Tuning an antibody against a Fic/DOC family protein

The target is a Fic/DOC family protein from Lachnospiraceae, possibly just one domain of it. Its binding site spans helices and loops, including the end of the chain, and mixes acidic, basic and hydrophobic side chains.

The target sequence: MPYQTFGGADLFPNIYDKAVRYLFGFATNQVFRDGNKRTAAITMLVFLHFNDIELDISSSELAQVTLDVANKKLTEEQVKQFLIKHTI

The binder is an antibody Fv, numbered sequentially along each chain, and it starts as: VH: QVQLQQSGAELAKPGASVNLSCKASGYTFTGYKIHWVKQRPGQGLEWIGYIHALLGYISYNQQFKDKATLTADKSSSTAYMQLSRLTYEDSSVYYCARIGLGGDFSSYGLAVWGTGTTVTVSS VL: DVLMTQIPLSLPVSLGDQASISCRSSQNLLDEYTNPLLEWYLQKPGQSPKLLIYKVSNRASGVPDRFSGSGSGTDFTLKISRVEAEDLGVYYCFQRVQEPSTFGSGTKLEIK

The two are predicted to dock like this:
Amino acid sequence: MPYQTFGGADLFPNIYDKAVRYLFGFATNQVFRDGNKRTAAITMLVFLHFNDIELDISSSELAQVTLDVANKKLTEEQVKQFLIKHTI
Amino acid sequence: QVQLQQSGAELAKPGASVNLSCKASGYTFTGYKIHWVKQRPGQGLEWIGYIHALLGYISYNQQFKDKATLTADKSSSTAYMQLSRLTYEDSSVYYCARIGLGGDFSSYGLAVWGTGTTVTVSS
Amino acid sequence: DVLMTQIPLSLPVSLGDQASISCRSSQNLLDEYTNPLLEWYLQKPGQSPKLLIYKVSNRASGVPDRFSGSGSGTDFTLKISRVEAEDLGVYYCFQRVQEPSTFGSGTKLEIK
């Protein structure tokens, strides 16, 4: 397992893992209830923002990612790599 | 205000190394990638790579993997690029740049550029 | 690596002309969830590059509406509806879709 921490005590690799779990958690629960895919995307963006991570993807564009998560078209690792790719 | 302040001109001999700096101010340095770009005199732009100081992600253009080494110092909000084993082909202006401010409706391209550091390799 | 080919390399114009610059990528620039990270820059002599367009068609802050970007797949275009003297310089397209990110070869816009 590669060591991912660079000079901090915080669990930097876990930020993306937590963000992905927020999205998957909301997407999964929203499927069983009248869900709001855009609300899930906004929640994840707010979490990333408070951790000093900004993306070049809008909440509307992330709503489509959330839909694909709900439809099991994406894995957690695929979403993580997508977030890293779109990190500014 | 957001700024990238680059170190001054470098004059070096073939085979030597130089260390270029890019000091960030006006924003949270660790929250953004710092990209590095080369431009030879009268020539186009070449992407060298980026570093994200907080996340520890570094990406290199393969063309530069044996030439450039990217580092960052969080405490001084400064990104560095070391150029090693200099040749005449390394004589260029080197820019650092970052993505624009997202939260103020700024652009999501490289909107913030340093003024560049000229490196001249001469015997 | 994605090769970005710009046409033309030199574009002499009169003030007030429309200008059109083409950028072709050697591979499709694909992002399933957003417009591709395809950008246009202007560099004036002795200056750093200035961002004009991001994500194919979005004008950066402060960029006049006479600049527009379009395209998809492998073919992208920057248009200037009425060229002004301040528009002179070298234009570059740039992709951040696939690493290494790559610039086009540049198009010099000049007034004759």

Each candidate is compared with the parent sequence, the best design so far. All structures, and all verdicts on whether binding goes up, goes down or holds, come from computation rather than measurement.

What happens with heavy-chain K33V and L54F? The result is a large predicted loss. In the parent, Lys33 in CDR-H1 hydrogen-bonds to the backbone of target Thr87 and rests against Ile88, while Leu54 in CDR-H2 touches target Phe12. Valine cannot make a side-chain hydrogen bond, which may matter, but the candidate has no reliable pose to check.

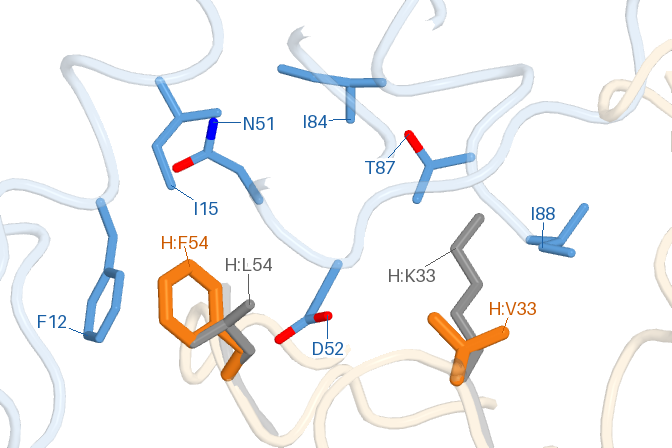
Heavy-chain K33V and L54F laid onto the parent's pose near target Phe12, Thr87 and Ile88, with old side chains gray, new ones orange and target residues blue. In every panel, a dashed line is a polar contact in that particular model; the text counts only contacts that most of the models share.

How does heavy-chain Y57K fare alongside light-chain Y33R? The candidate ranks lower. Tyr57 in CDR-H2 lies against target Ile84. Tyr33 in CDR-L1 covers target Gln64, Val65, Asp68 and Phe82 and hydrogen-bonds to Asp68. Flexible, charged chains may replace these rings poorly, though the new pose is too uncertain to tell.

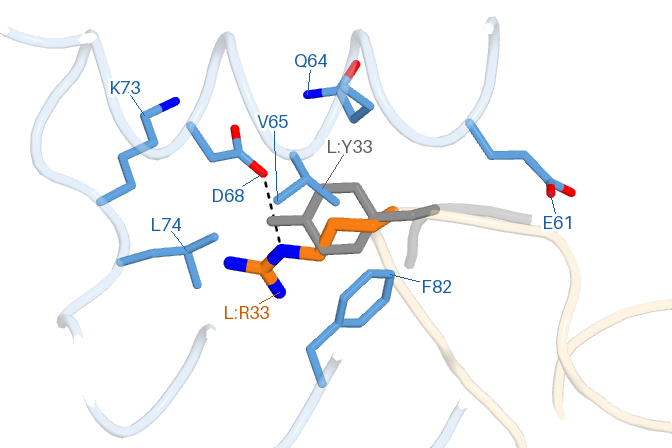
Light-chain Y33R near target Gln64, Val65, Asp68 and Phe82.

What about heavy-chain L54N and L55E? Predicted affinity increases, and this becomes the parent sequence. The leucines had packed against target Phe12, Tyr16 and Ile53. Now Asn54 hydrogen-bonds to the backbone of target Asn51, while Glu55 lies along target Asn14, Ile15 and Tyr16 and bonds to the Ile15 backbone. A few contacts elsewhere disappear, but the pair seems to profit from backbone groups that leucine side chains cannot satisfy.

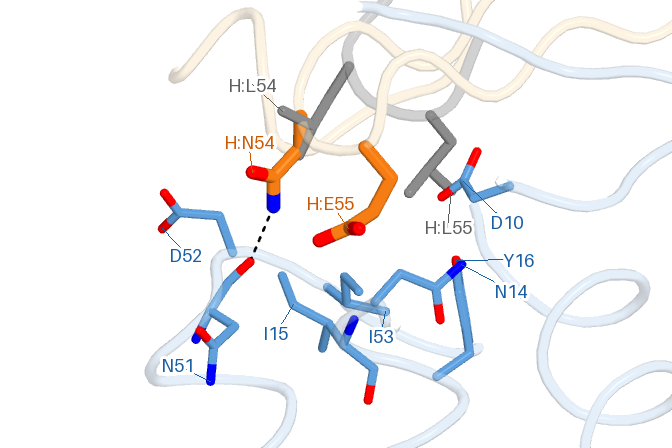
Heavy-chain L54N and L55E beside target Asn14, Ile15, Tyr16 and Asn51.

Where do heavy-chain Y32W and Y57D lead? To a poorer predicted binder. Trp32 in CDR-H1 leans on target Ile88 just as tyrosine did, and the short Asp57 only grazes target Ile84. The larger ring finds no new partner, and a carboxylate is an unlikely match for isoleucine, so either could contribute.

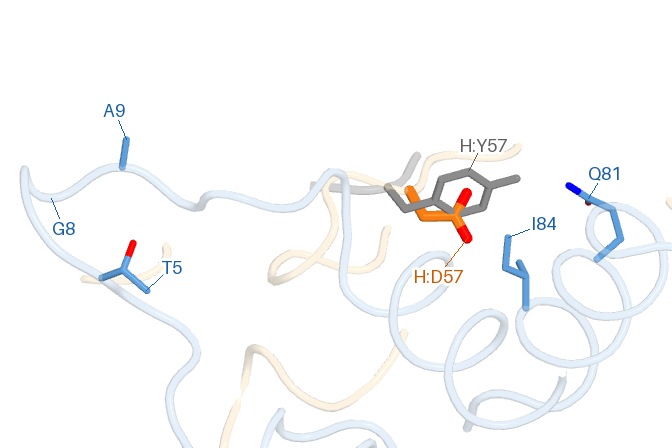
Heavy-chain Y57D near target Gln81 and Ile84.

And heavy-chain G56S with light-chain T34K? This candidate ranks far lower. Gly56 in CDR-H2 hardly reaches the target, but Thr34 in CDR-L1 sits against target Ile57 and hydrogen-bonds to Glu61. Lysine suits that acid in charge yet may be too long for the space. Without a trustworthy pose, that remains a guess.

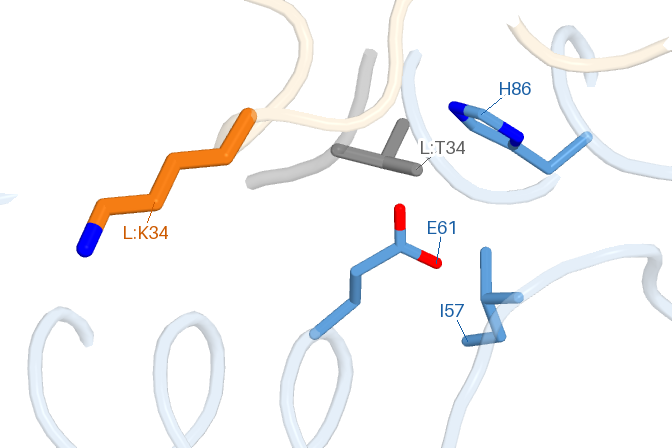
Light-chain T34K near target Ile57, Glu61 and His86.

What do heavy-chain Y32H and light-chain D31E do? They bring a predicted gain, and both are carried forward. His32 keeps the contact with target Ile88. Glu31 in CDR-L1 preserves aspartate's salt bridge to target Lys85 and hydrogen bond to His86, and now packs against His86 too. Heavy-chain His52 also meets target Thr87, and the backbone of light-chain Val97 bonds to target Lys85. Glutamate's extra reach may help, though the credit belongs to the pair.

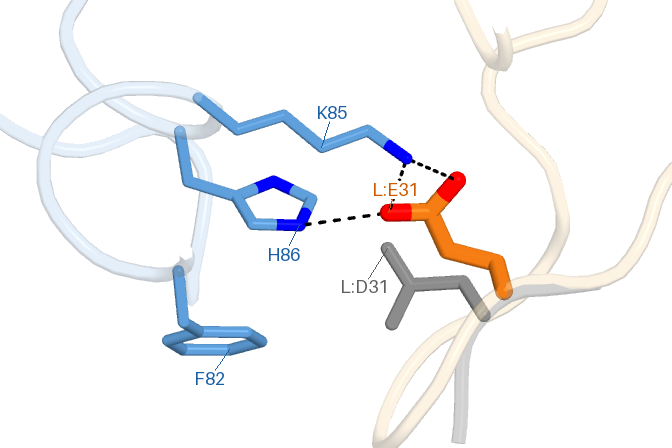
Light-chain D31E beside target Phe82, Lys85 and His86.

How about heavy-chain H52T and light-chain K55I? Predicted affinity decreases sharply. Thr52 in CDR-H2 gives up histidine's contact with target Thr87 and merely brushes Ile84. In CDR-L2, Lys55 had bonded to the backbone of target Asp56 and, in this parent's model, paired with Glu61. Isoleucine can do neither and has no lasting contact. Several contacts with target His86 also vanish, suggesting a wider disturbance.

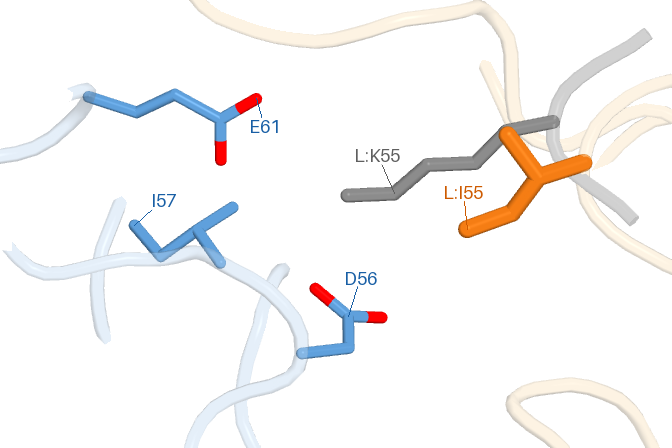
Light-chain K55I near target Asp56, Ile57 and Glu61.

What follows from heavy-chain Y57S and light-chain Y33S? A large predicted loss, with a shifted pose. Tyr57 had been bonding to target Asn14 and packing against Tyr16 and Ile84, and serine keeps none of this. Ser33 still touches target Gln64 and Val65 and bonds to Asp68, but no longer packs against Asp68 or Phe82. A hydroxyl without its ring may cover too little of this patch.

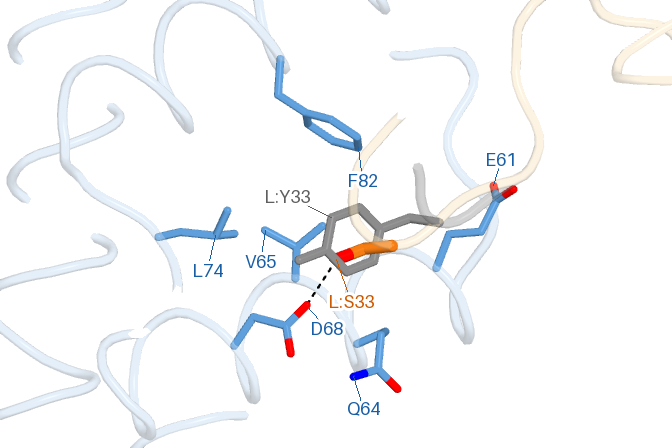
Light-chain Y33S near target Gln64, Val65, Asp68 and Phe82.

What if the mutations are light-chain Y33F and T34R? The candidate is a much poorer predicted binder. Phe33 keeps most of tyrosine's packing but loses target Asp68 and its hydrogen bond. Arg34 abandons threonine's contact with target Ile57 and bond to Glu61, instead forming a salt bridge with Asp56 and a bond to His86. Light-chain Glu31 and Leu37 both lose that histidine, so the arginine may be displacing useful contacts.

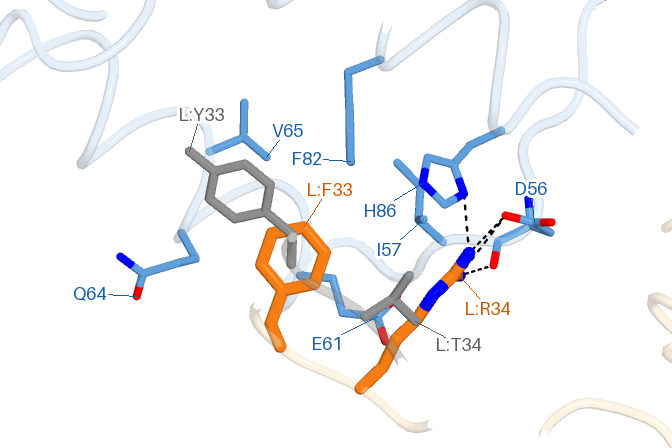
Light-chain Y33F and T34R among target Asp56, Glu61, Phe82 and His86.

How do heavy-chain S59A and G100D compare with the parent? They rank lower. Position 59 in CDR-H2 has no stable target contact either way, and Asp100 in CDR-H3 loses only glycine's faint touch on target Ile88. Heavy-chain Leu101 gains packing there as light-chain Glu31 loses its packing on target His86. These small shifts do not clearly explain the result.

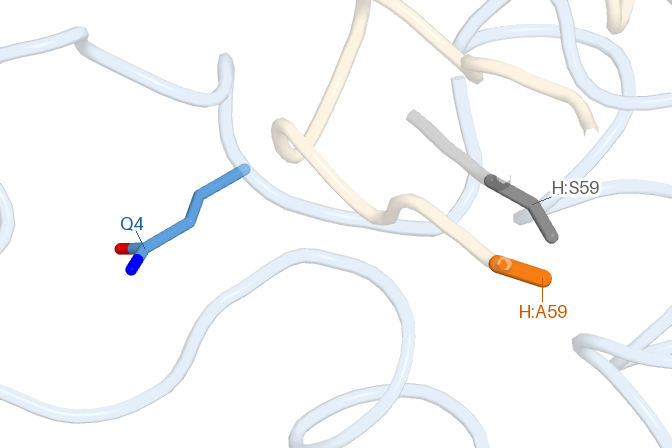
Heavy-chain S59A with target Gln4.

What comes of heavy-chain I99T and light-chain L37F? Predicted affinity decreases. Thr99 in CDR-H3 still meets target Ile88, and Phe37 in CDR-L1 adds target Asp56 to leucine's contact with His86. Threonine offers less hydrophobic surface and phenylalanine may crowd its neighbors, but the contacts alone show no cause.

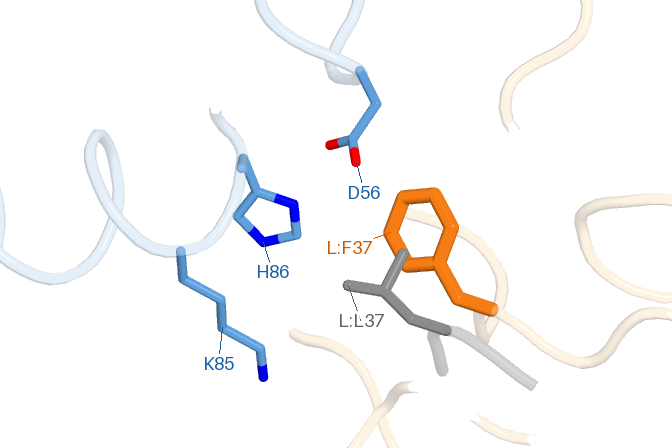
Light-chain L37F near target Asp56, Lys85 and His86.

What does heavy-chain Y57S do when paired with heavy-chain G102K? Predicted binding is essentially unchanged, and the parent sequence stays. Ser57 again drops the contacts with target Asn14, Tyr16 and Ile84, and the pose moves. Position 102 in CDR-H3 holds no steady contact as glycine or lysine. Unless lysine compensates indirectly, Tyr57 is dispensable, which points to light-chain Y33S as the costlier half of the earlier serine pair.

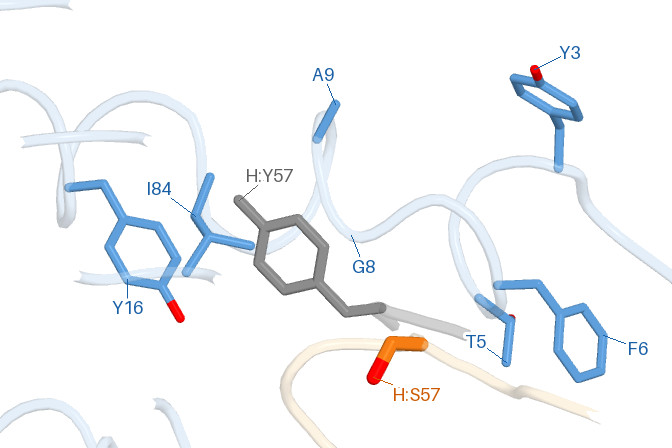
Heavy-chain Y57S near target Tyr16 and Ile84.

And heavy-chain G56N with light-chain E99D? The candidate ranks about level and is not adopted. Neither position, in CDR-H2 and CDR-L3 respectively, engages the target consistently before or after, which fits the flat result.

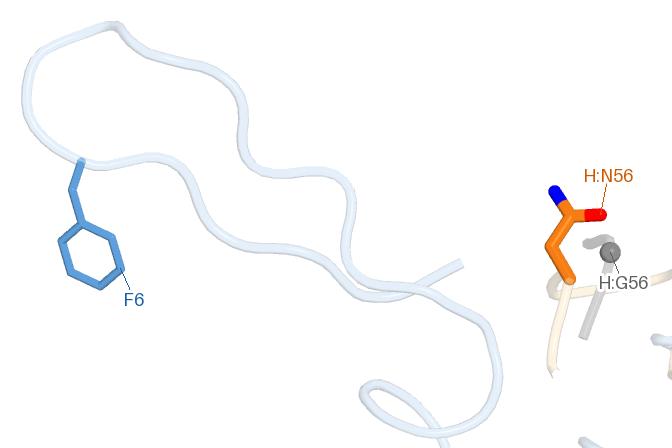
Heavy-chain G56N with target Phe6.

What is the effect of heavy-chain L101S and light-chain E32K? This is a better predicted binder and becomes the parent sequence. In CDR-L1, Glu32 only skimmed target Phe82, whereas Lys32 forms a salt bridge with target Asp68, putting a positive charge where a negative one was probably unwelcome. Ser101 in CDR-H3 makes little contact itself, but heavy-chain Tyr108 and the Gly102 backbone now hydrogen-bond to target Glu54. The small serine may let the loop settle closer, and either mutation could drive the gain.

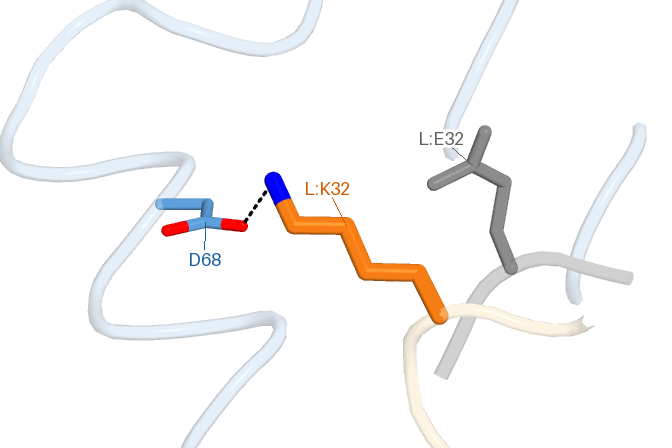
Light-chain E32K beside target Asp68.

How do heavy-chain S101D and Y108E fare? They rank far lower. Tyr108 in CDR-H3 had packed against target Asp56 and Ile88 and bonded to Glu54, and glutamate keeps none of that. Asp101 only grazes target Ile88, and the bond from heavy-chain Gly102 to target Glu54 goes too. New hydrogen bonds elsewhere do not compensate, plausibly because the added acids face an already acidic loop.

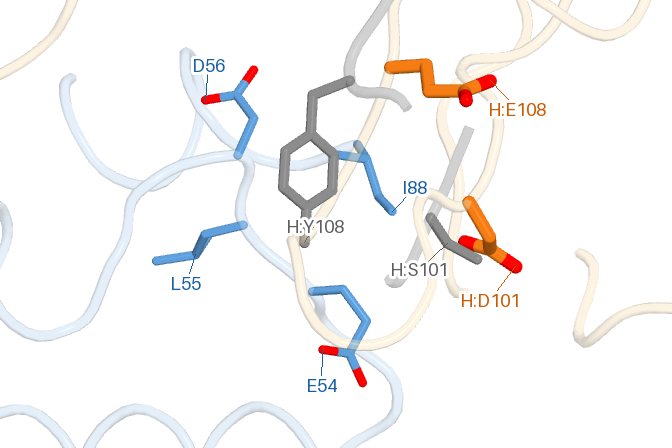
Heavy-chain S101D and Y108E near target Glu54, Asp56 and Ile88.

What about light-chain Y33H and K55L? Predicted affinity falls steeply. Histidine may be too short to cover target Val65 and Phe82 while reaching Asp68 as Tyr33 does, and leucine cannot reproduce the bond from Lys55 to the backbone of target Asp56. No dependable pose emerges, so both explanations are tentative.

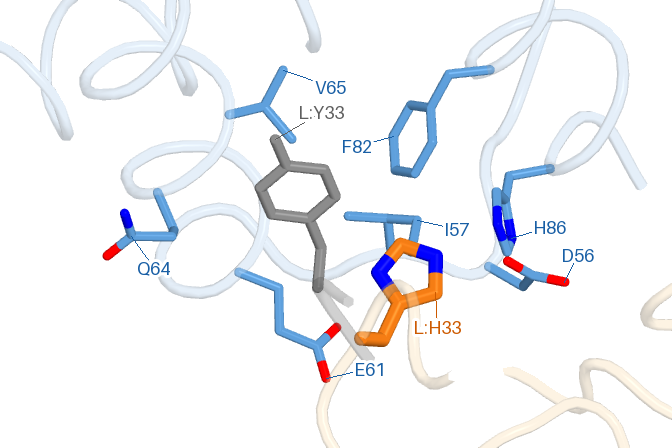
Light-chain Y33H laid onto the parent's pose near target Gln64, Val65 and Phe82.

What happens with heavy-chain H32Y and S101I? The outcome is a predicted loss. The restored Tyr32 contacts target Ile88 as histidine did. Ile101 finds no steady partner, and heavy-chain Gly102 and Tyr108 lose their bonds to target Glu54. Those bonds were also absent with leucine and aspartate at 101, suggesting that serine helps position the loop.

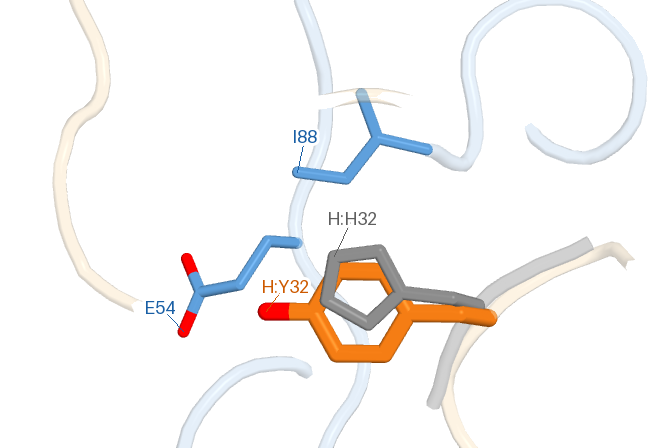
Heavy-chain H32Y near target Glu54 and Ile88.

The best design carries heavy-chain Y32H, L54N, L55E and L101S with light-chain D31E and E32K. It ranks far above the start, and its predicted interface is moderately confident.

Its sequence: VH: QVQLQQSGAELAKPGASVNLSCKASGYTFTGHKIHWVKQRPGQGLEWIGYIHANEGYISYNQQFKDKATLTADKSSSTAYMQLSRLTYEDSSVYYCARIGSGGDFSSYGLAVWGTGTTVTVSS VL: DVLMTQIPLSLPVSLGDQASISCRSSQNLLEKYTNPLLEWYLQKPGQSPKLLIYKVSNRASGVPDRFSGSGSGTDFTLKISRVEAEDLGVYYCFQRVQEPSTFGSGTKLEIK

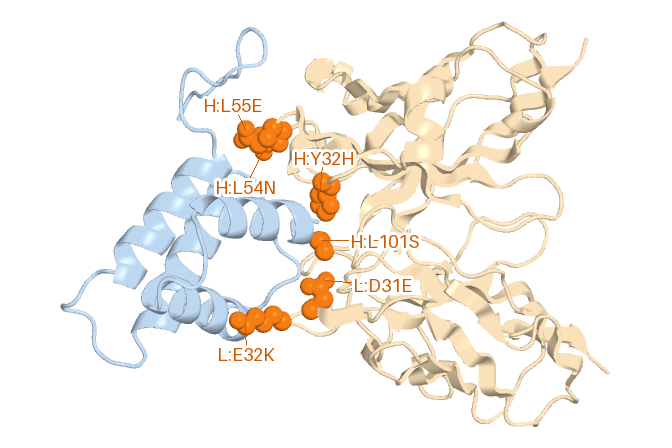
The final complex, with the target pale blue, the binder pale orange and side chains that differ from the start as orange spheres.

What does this target want? Mutations came in pairs, so single-position preferences are inferences. On the light chain, the predictions favor Tyr33, with a ring for target Val65 and Phe82 and a hydroxyl for Asp68. They favor matched charges around it: Lys32 for target Asp68, Glu31 for Lys85 and Arg96 for Asp56. Compact, polar Thr34 suits target Ile57 and Glu61, Leu37 fits against His86, and Lys55 supplies a donor for the Asp56 backbone.

On the heavy chain, the predictions favor polar Asn54 and Glu55 for the backbone of target Asn51 and Ile15. His32, Lys33, Ile99 and Tyr108 surround target Ile88, with Lys33 bonding to the nearby backbone. A small serine at 101 accompanies the hydrogen bonds to target Glu54, while Tyr57 appears more negotiable.

The predictions discourage acids in CDR-H3 near target Glu54 and Asp56, bulky hydrophobic residues at heavy-chain 101, long basic residues at light-chain 34, aliphatic replacements for heavy-chain Lys33 or light-chain Lys55, and giving up either the ring or the hydroxyl of light-chain Tyr33.